The target is biphenyl 2,3-dioxygenase from Chloroflexota.

Target sequence: MSEFVKVATLDQIPAGGAKLVEIDDVRVALFNVEGQIYAIEDVCTHDGGPLVEGEIVNGHEVICPRHGARFDIRTGAALSLPAFEPTNTYAVRIEGQDVLLESPY

Starting nanobody, numbered sequentially along the chain: QVQLQESGGGLVQPGGSLRLSCAASGLKGKFFVMGWFRQAPGKEREFVAMIARIRDIADYADSVKGRFTISRDNGKNTVYLQMDSLKPEDTAVYYCAASLRPKDYLREPEEYRSWGQGTQVTVSS

Backbone model:
Amino acid sequence: MSEFVKVATLDQIPAGGAKLVEIDDVRVALFNVEGQIYAIEDVCTHDGGPLVEGEIVNGHEVICPRHGARFDIRTGAALSLPAFEPTNTYAVRIEGQDVLLESPY
Amino acid sequence: QVQLQESGGGLVQPGGSLRLSCAASGLKGKFFVMGWFRQAPGKEREFVAMIARIRDIADYADSVKGRFTISRDNGKNTVYLQMDSLKPEDTAVYYCAASLRPKDYLREPEEYRSWGQGTQVTVSS
């Protein structure tokens, strides 16, 4: 089993909200999509833009703030140019109010 | 466990060429940076080259610039080092290294969390 580490509490990530966390020197964007917490690498695969700062559209897609590539928050998939490649994703567990994140290494 | 495996080292005459490869396994995703370091006998490990996943931004040590070319396989955790115009001073063990740190330029070995076991390159007349 992969190691999981507490990185946040649920009240820090309200519905429709996002939070940047760092684990093992990896920047991870946490998003609350209708009560579910998803975790993707905080890196637009086109140009390195911080996805956590992006506008959320259609409930589950984030727009990179630099050149507008869209990513599916739930899967990391690149949904529009100029990005082609998915961003990394991480598993999330909820224990009580604690948000636990799969270790990236 | 994340593992890095180098290949392509060997013996070559001065002026010759070699191509090193490094493949990563065991990571659930792609490294942000992959690169190469080298260590000659009795010397400290030194930076050679790196390539970032984002826009394939590459950086080279001055001693190899213009002779070495780093590239990566799009869609894989695999990096290549094309070494041309080889000199005896390029003789070393070459180590592949990789990092998830979101930096476009990463020269310090302590910034790399994953390392290969090394492949010997010998340039001898």

None of these binders has been made or assayed, so every structure and outcome here is a prediction.

Step 1 swaps F to Y at position 32 in CDR1 and R to K at position 53 in CDR2. F32 rests against the target's V43, and R53 forms a salt bridge with its E41. By the model, the variant is less likely to bind, so the starting design stays the baseline. No reliable pose emerges, and the added hydroxyl and the shorter basic side chain are both possible causes.

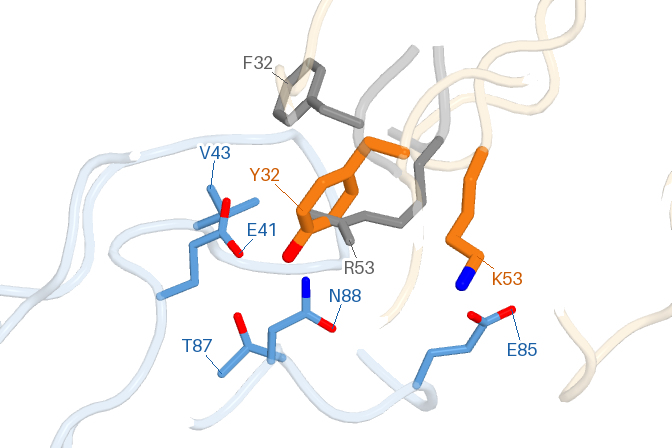
F to Y at 32 and R to K at 53 near target E41, V43 and E85, with old side chains gray, new ones orange and target residues blue. Only one of the repeated predictions is pictured each time, with dashes for its possible hydrogen bonds; the text follows the consensus of the predictions, so the two can differ.

Step 2 swaps G to R at position 29 in CDR1 and R to K at position 101 in CDR3. G29 only grazes the target's N88, while R101 lies against its D25 and pairs with that charge. The model finds this design more likely to bind, and it becomes the baseline.

R29 lies along target N88, Y90 and P104, forms a salt bridge with E102, and hydrogen-bonds to the backbone of S103 and P104. Binder F31 also reaches target Y105. K101 still touches target D25 but has no salt bridge, and binder K30 loses its bridge to target E85. The arginine's mix of packing and polar contacts probably outweighs those losses, though the swaps come together here.

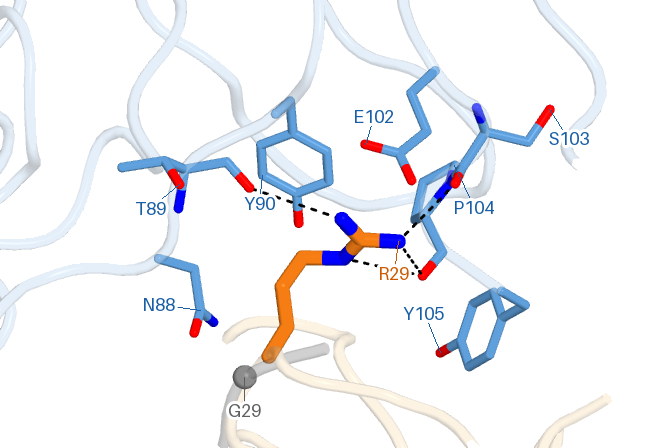
G to R at 29, with target N88, Y90, E102, S103 and P104.

Step 3 swaps L to I at position 27 in CDR1 and L to H at position 100 in CDR3. L27 just brushes the target's P104. L100 nestles against target V26, P104 and Y105, with a backbone hydrogen bond to Y105. Binding becomes far less likely in the model, and neither swap is kept. There is no dependable structure to inspect, but polar histidine plausibly suits that hydrophobic patch poorly.

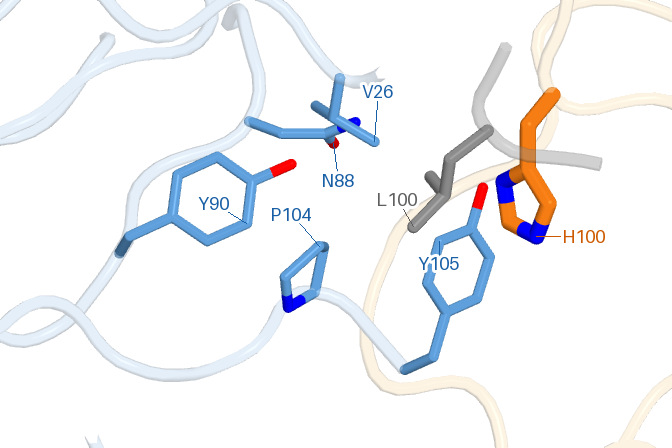
L to H at 100, with target V26, P104 and Y105.

Step 4 swaps F to L at position 32 and I to V at position 54 in CDR2. Both old residues touch the target's V43, and I54 also covers its T45, D47 and G48. The predicted chance of binding is about the same, so the baseline stands. L32 sits against target E41, and the smaller V54 keeps only target D47. Binder R53 switches from target E41 to E85, and K101 gains a bridge to target D25, which may offset the lost packing.

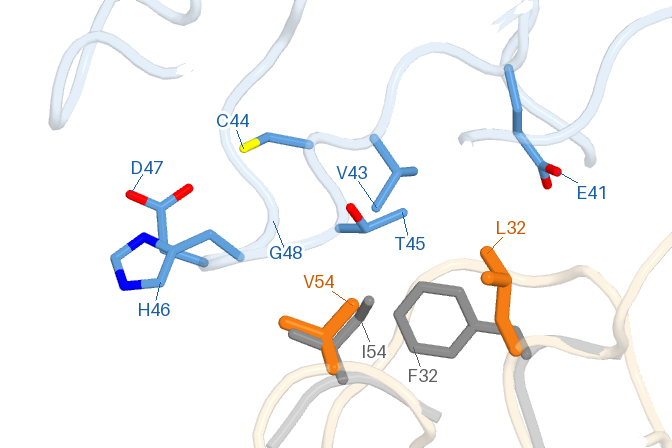
F to L at 32 and I to V at 54, with target E41, V43 and D47.

Step 5 swaps R to Y at position 29 and R to Y at position 113 in CDR3. R29 holds its network around the target's Y90 and E102, while R113 bridges to target D24 and D25 and leans on Y105. This variant is far less likely to bind, by the model, and is dropped. It cannot be placed with confidence. Removing two positive charges that face acidic residues is a likely cause, with each swap's share unknown.

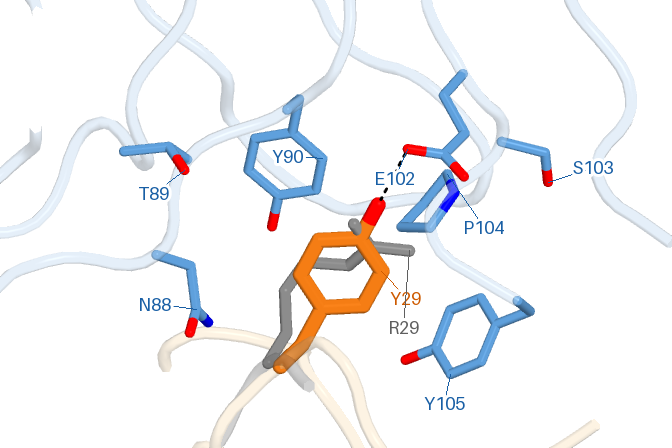
R to Y at 29, with target N88, Y90, E102 and P104.

Step 6 swaps R to V at position 29 and F to L at position 31. R29 stretches across the target's Y90 to E102, and F31 touches its Y105. The model rates binding far less likely, leaving the baseline in place. No trustworthy pose results. Valine has neither arginine's reach nor its charge, which could account for the drop, although L31 may contribute.

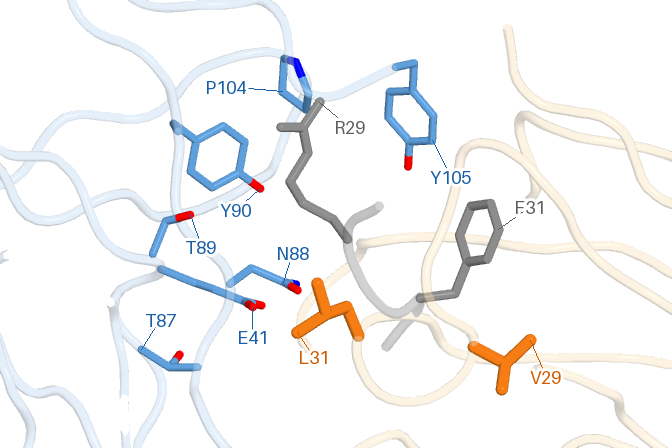
R to V at 29 and F to L at 31, laid onto the baseline pose near target N88, Y90 and Y105.

Step 7 swaps F to L at position 32 and I to P at position 54. F32 contacts the target's V43, and I54 lies on its loop from V43 to G48. The design is about as likely to bind as before, by the model, and is not adopted. P54 fits against target T45, H46, D47 and G48, and L32 meets target E41. Binder R53 again moves from target E41 to E85, and K28 gains a bridge to target E102. At least alongside L32, position 54 seems to accept several compact nonpolar shapes.

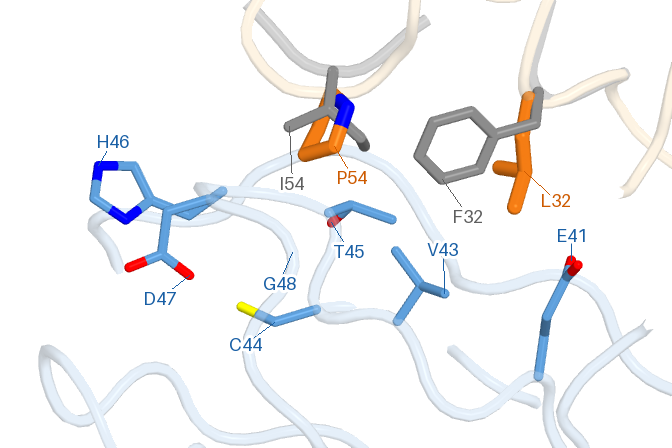
F to L at 32 and I to P at 54, with target E41 and V43 through G48.

Step 8 swaps S to D at position 99 and L to V at position 100, both in CDR3. S99 hardly reaches the target's Y105, whereas L100 spans its V26, P104 and Y105. Predicted binding is less likely, so both swaps are discarded. D99 hydrogen-bonds to target Y105, but V100 touches only that tyrosine and loses the backbone bond, and binder F31 comes away from it. Valine may be too short for the patch, and an extra negative charge may be unwelcome on this acidic target.

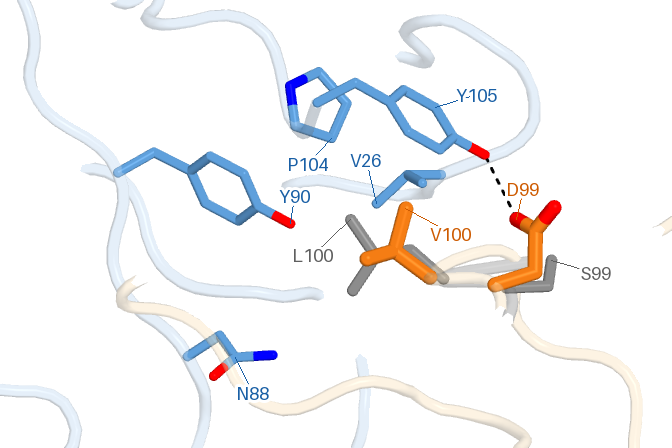
S to D at 99 and L to V at 100, with target V26, P104 and Y105.

Step 9 swaps P to W at position 102 in CDR3, where the proline rests on the target's R27. By the model, the nanobody is less likely to bind, and proline stays. W102 covers target V43, T45 and G48, while binder I54 loses V43. Binder R29 also loses its bond to the target's S103 backbone, and R53 trades target E41 for E85. Despite some new contacts, the bulky ring probably crowds a surface that I54 already occupies.

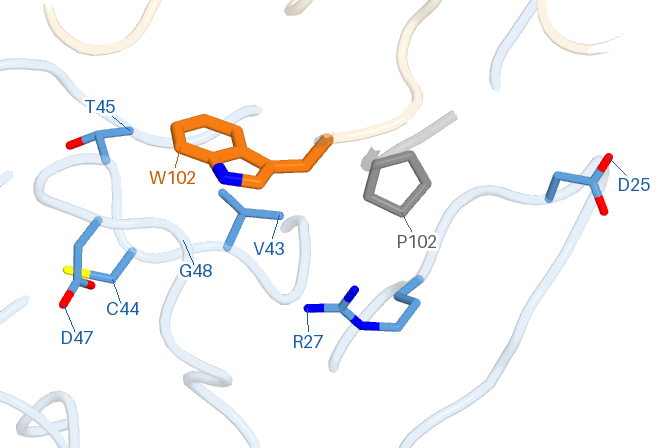
P to W at 102, with target R27, V43, T45 and G48.

Step 10 swaps R to V at position 29 alone. The arginine contacts the target's N88, Y90, E102, S103 and P104. The variant comes out far less likely to bind in the model and is set aside. It has no convincing pose, so this swap suffices for a drop like that in step 6. The lost network probably matters, but the starting design has a pose with glycine here, so valine's branched shape may also disturb the loop.

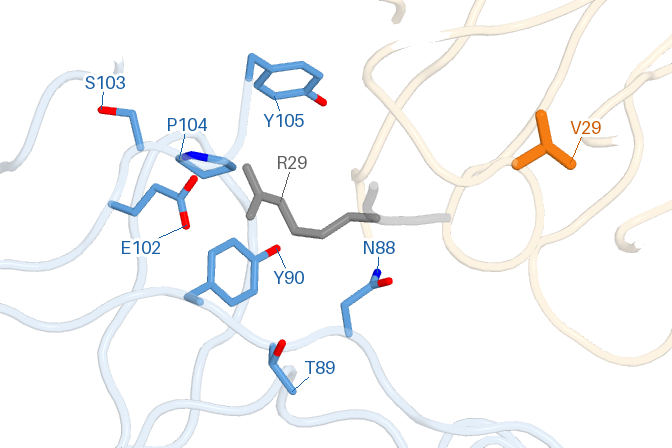
R to V at 29, laid onto the baseline pose near target Y90, E102 and P104.

Step 11 swaps L to R at position 100 and R to H at position 113. L100 occupies the target's V26, P104 and Y105 patch, and R113 pairs with its D24 and D25 while touching Y105. The modelled likelihood of binding falls sharply, and the baseline holds. With no reliable pose, two explanations remain open: arginine puts a charge on a nonpolar surface, and mostly neutral histidine is a poor partner for aspartates.

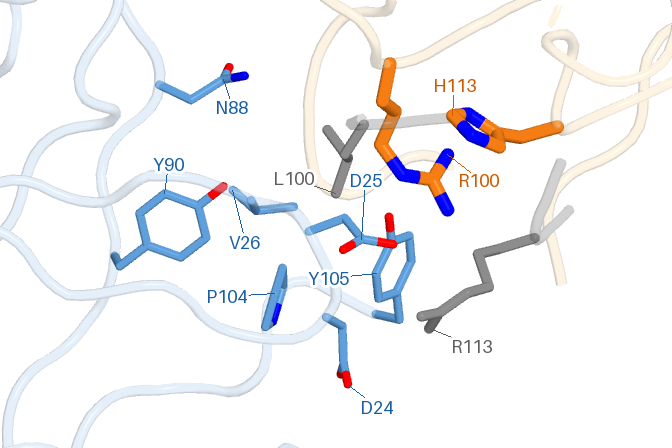
L to R at 100 and R to H at 113, with target D24, D25, V26 and Y105.

Step 12 swaps S to T at position 99, where serine makes only glancing contact with the target's Y105. Binding is more likely, by the model, and this becomes the baseline. T99 hydrogen-bonds to Y105, binder L27 takes over from F31 against that tyrosine, and K28 bridges to target E102. Threonine's methyl group may help orient its hydroxyl. D99 makes a hydrogen bond too in step 8, but it brings a charge and comes with the loss of L100.

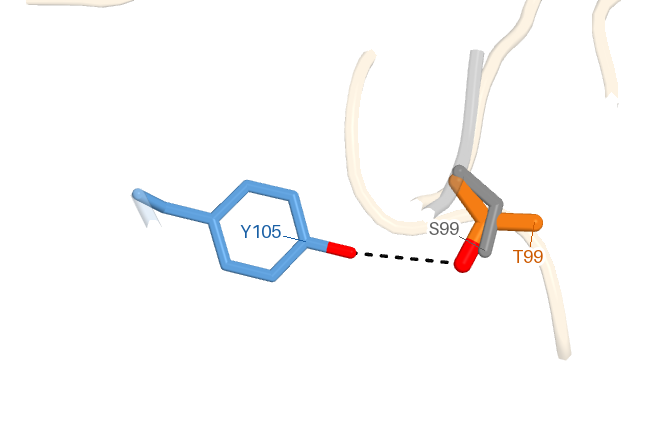
S to T at 99, beside target Y105.

Step 13 swaps K to F at position 30 and F to Q at position 32. K30 hydrogen-bonds through its backbone to the target's N88, and F32 sits on its V43. The model judges the pair more likely to bind, so both join the baseline.

F30 keeps the backbone bond, and Q32 hydrogen-bonds to target E41. Binder R53 leaves E41 for target E85 and the P86 backbone, binder P102 shifts from target R27 to V43, and I54 loses target G48. Glutamine is a sensible partner for a carboxylate, and the contacts show no role for the F30 ring, but neither swap can be credited alone.

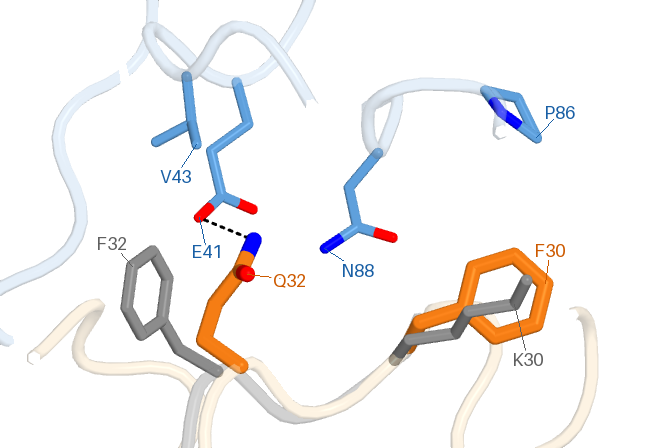
K to F at 30 and F to Q at 32, with target E41, V43, P86 and N88.

Step 14 swaps D to G at position 56 in CDR2 and S to M at position 114 in CDR3. D56 has no lasting contact with the target, and S114 skims its Y105. The predicted likelihood of binding hardly moves, and the baseline is unchanged. G56 stays out of contact, while M114 settles against Y105. That tyrosine already has several partners, so another may add little.

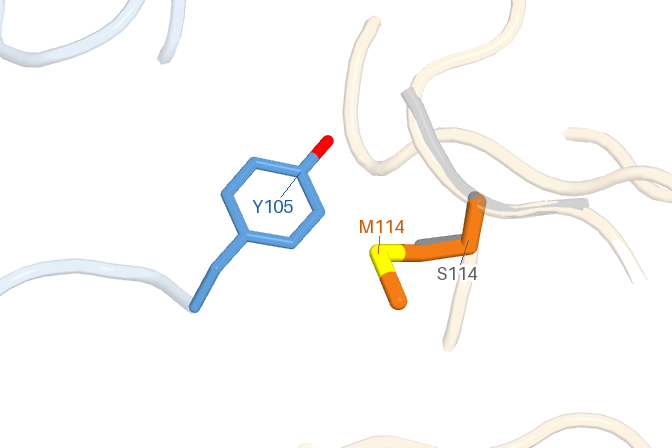
S to M at 114, beside target Y105.

Step 15 swaps L to A at position 100, where leucine touches the target's V26, P104 and Y105. The model makes this version less likely to bind, so leucine is retained. A100 keeps the backbone bond and contact with Y105 but reaches neither V26 nor P104. This single swap suggests that leucine's nonpolar reach matters in its own right, consistent with valine in step 8.

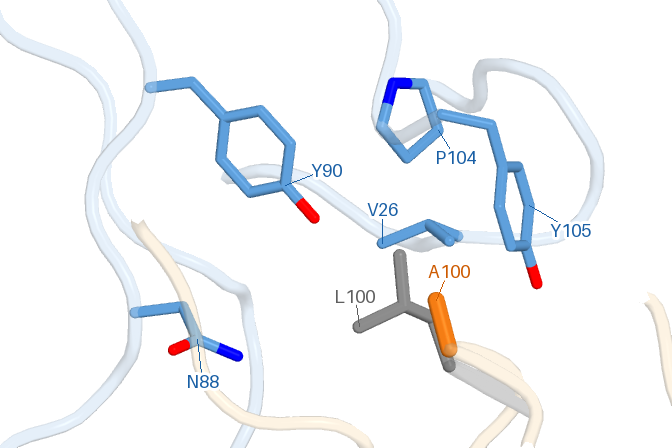
L to A at 100, with target V26, P104 and Y105.

Step 16 swaps K to S at position 103 in CDR3, where the lysine makes no consistent target contact. By the model, binding is about equally likely, and the swap is not carried forward. The serine finds no partner either, and binder P102 loses target V43 at no evident cost. This lysine's charge seems dispensable.

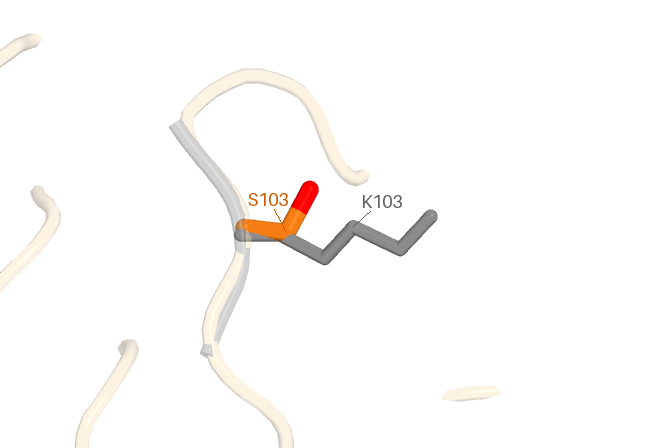
K to S at 103, with no target residue close enough to draw.

Step 17 swaps K to S at position 103 and S to M at position 114. K103 has no steady partner, and S114 lightly touches the target's Y105. The model sees essentially no change in the chance of binding, so the baseline remains. M114 again lies against Y105, and binder P102 again loses target V43. The swaps appear to offer nothing extra in combination.

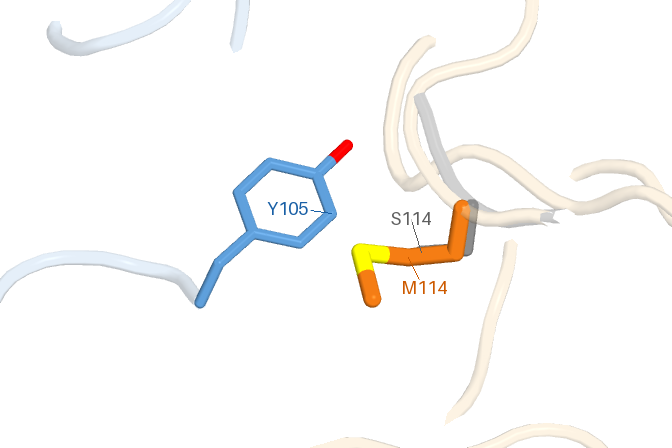
S to M at 114, next to target Y105.

The best design is the one from step 13, which is far more likely to bind than the start, by the model, and has a confidently predicted interface. It carries G to R at position 29, K to F at 30, F to Q at 32, S to T at 99 and R to K at 101.

Final sequence: QVQLQESGGGLVQPGGSLRLSCAASGLKRFFQVMGWFRQAPGKEREFVAMIARIRDIADYADSVKGRFTISRDNGKNTVYLQMDSLKPEDTAVYYCAATLKPKDYLREPEEYRSWGQGTQVTVSS

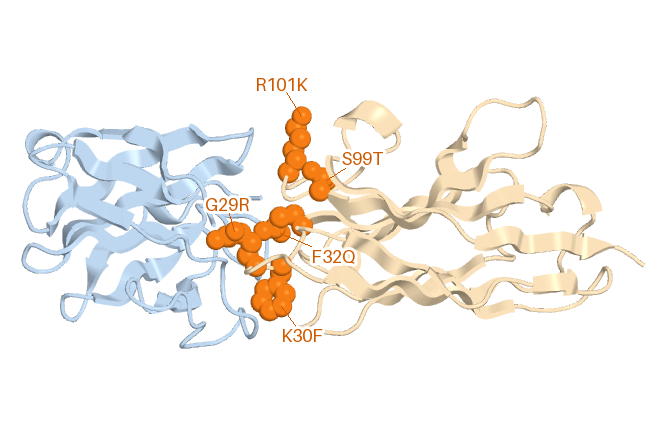
The whole final complex, with the target pale blue, the binder pale orange and side chains that differ from the start as orange spheres.

Against this target, the predictions favor two anchors. One is arginine at binder position 29, long enough to lie across target N88, Y90 and P104 while pairing with E102. The other is leucine at position 100, covering the target's hydrophobic V26, P104 and Y105. Beside it, they favor a small, neutral threonine at 99 that hydrogen-bonds to Y105.

Around those anchors, the favored design meets the target's acids with basic or polar side chains: K28 for E102, R53 and framework R72 for E85, and Q32, tried only together with F30, for E41. R113 looks worth keeping, though it is never swapped alone and ends up touching only target Y105. Binder position 54 appears to tolerate compact nonpolar residues, and the swaps tried at 56, 103 and 114 make little difference. The predictions argue against replacing R29, putting a shorter, polar or charged residue at 100, or placing a ring as bulky as tryptophan's at 102.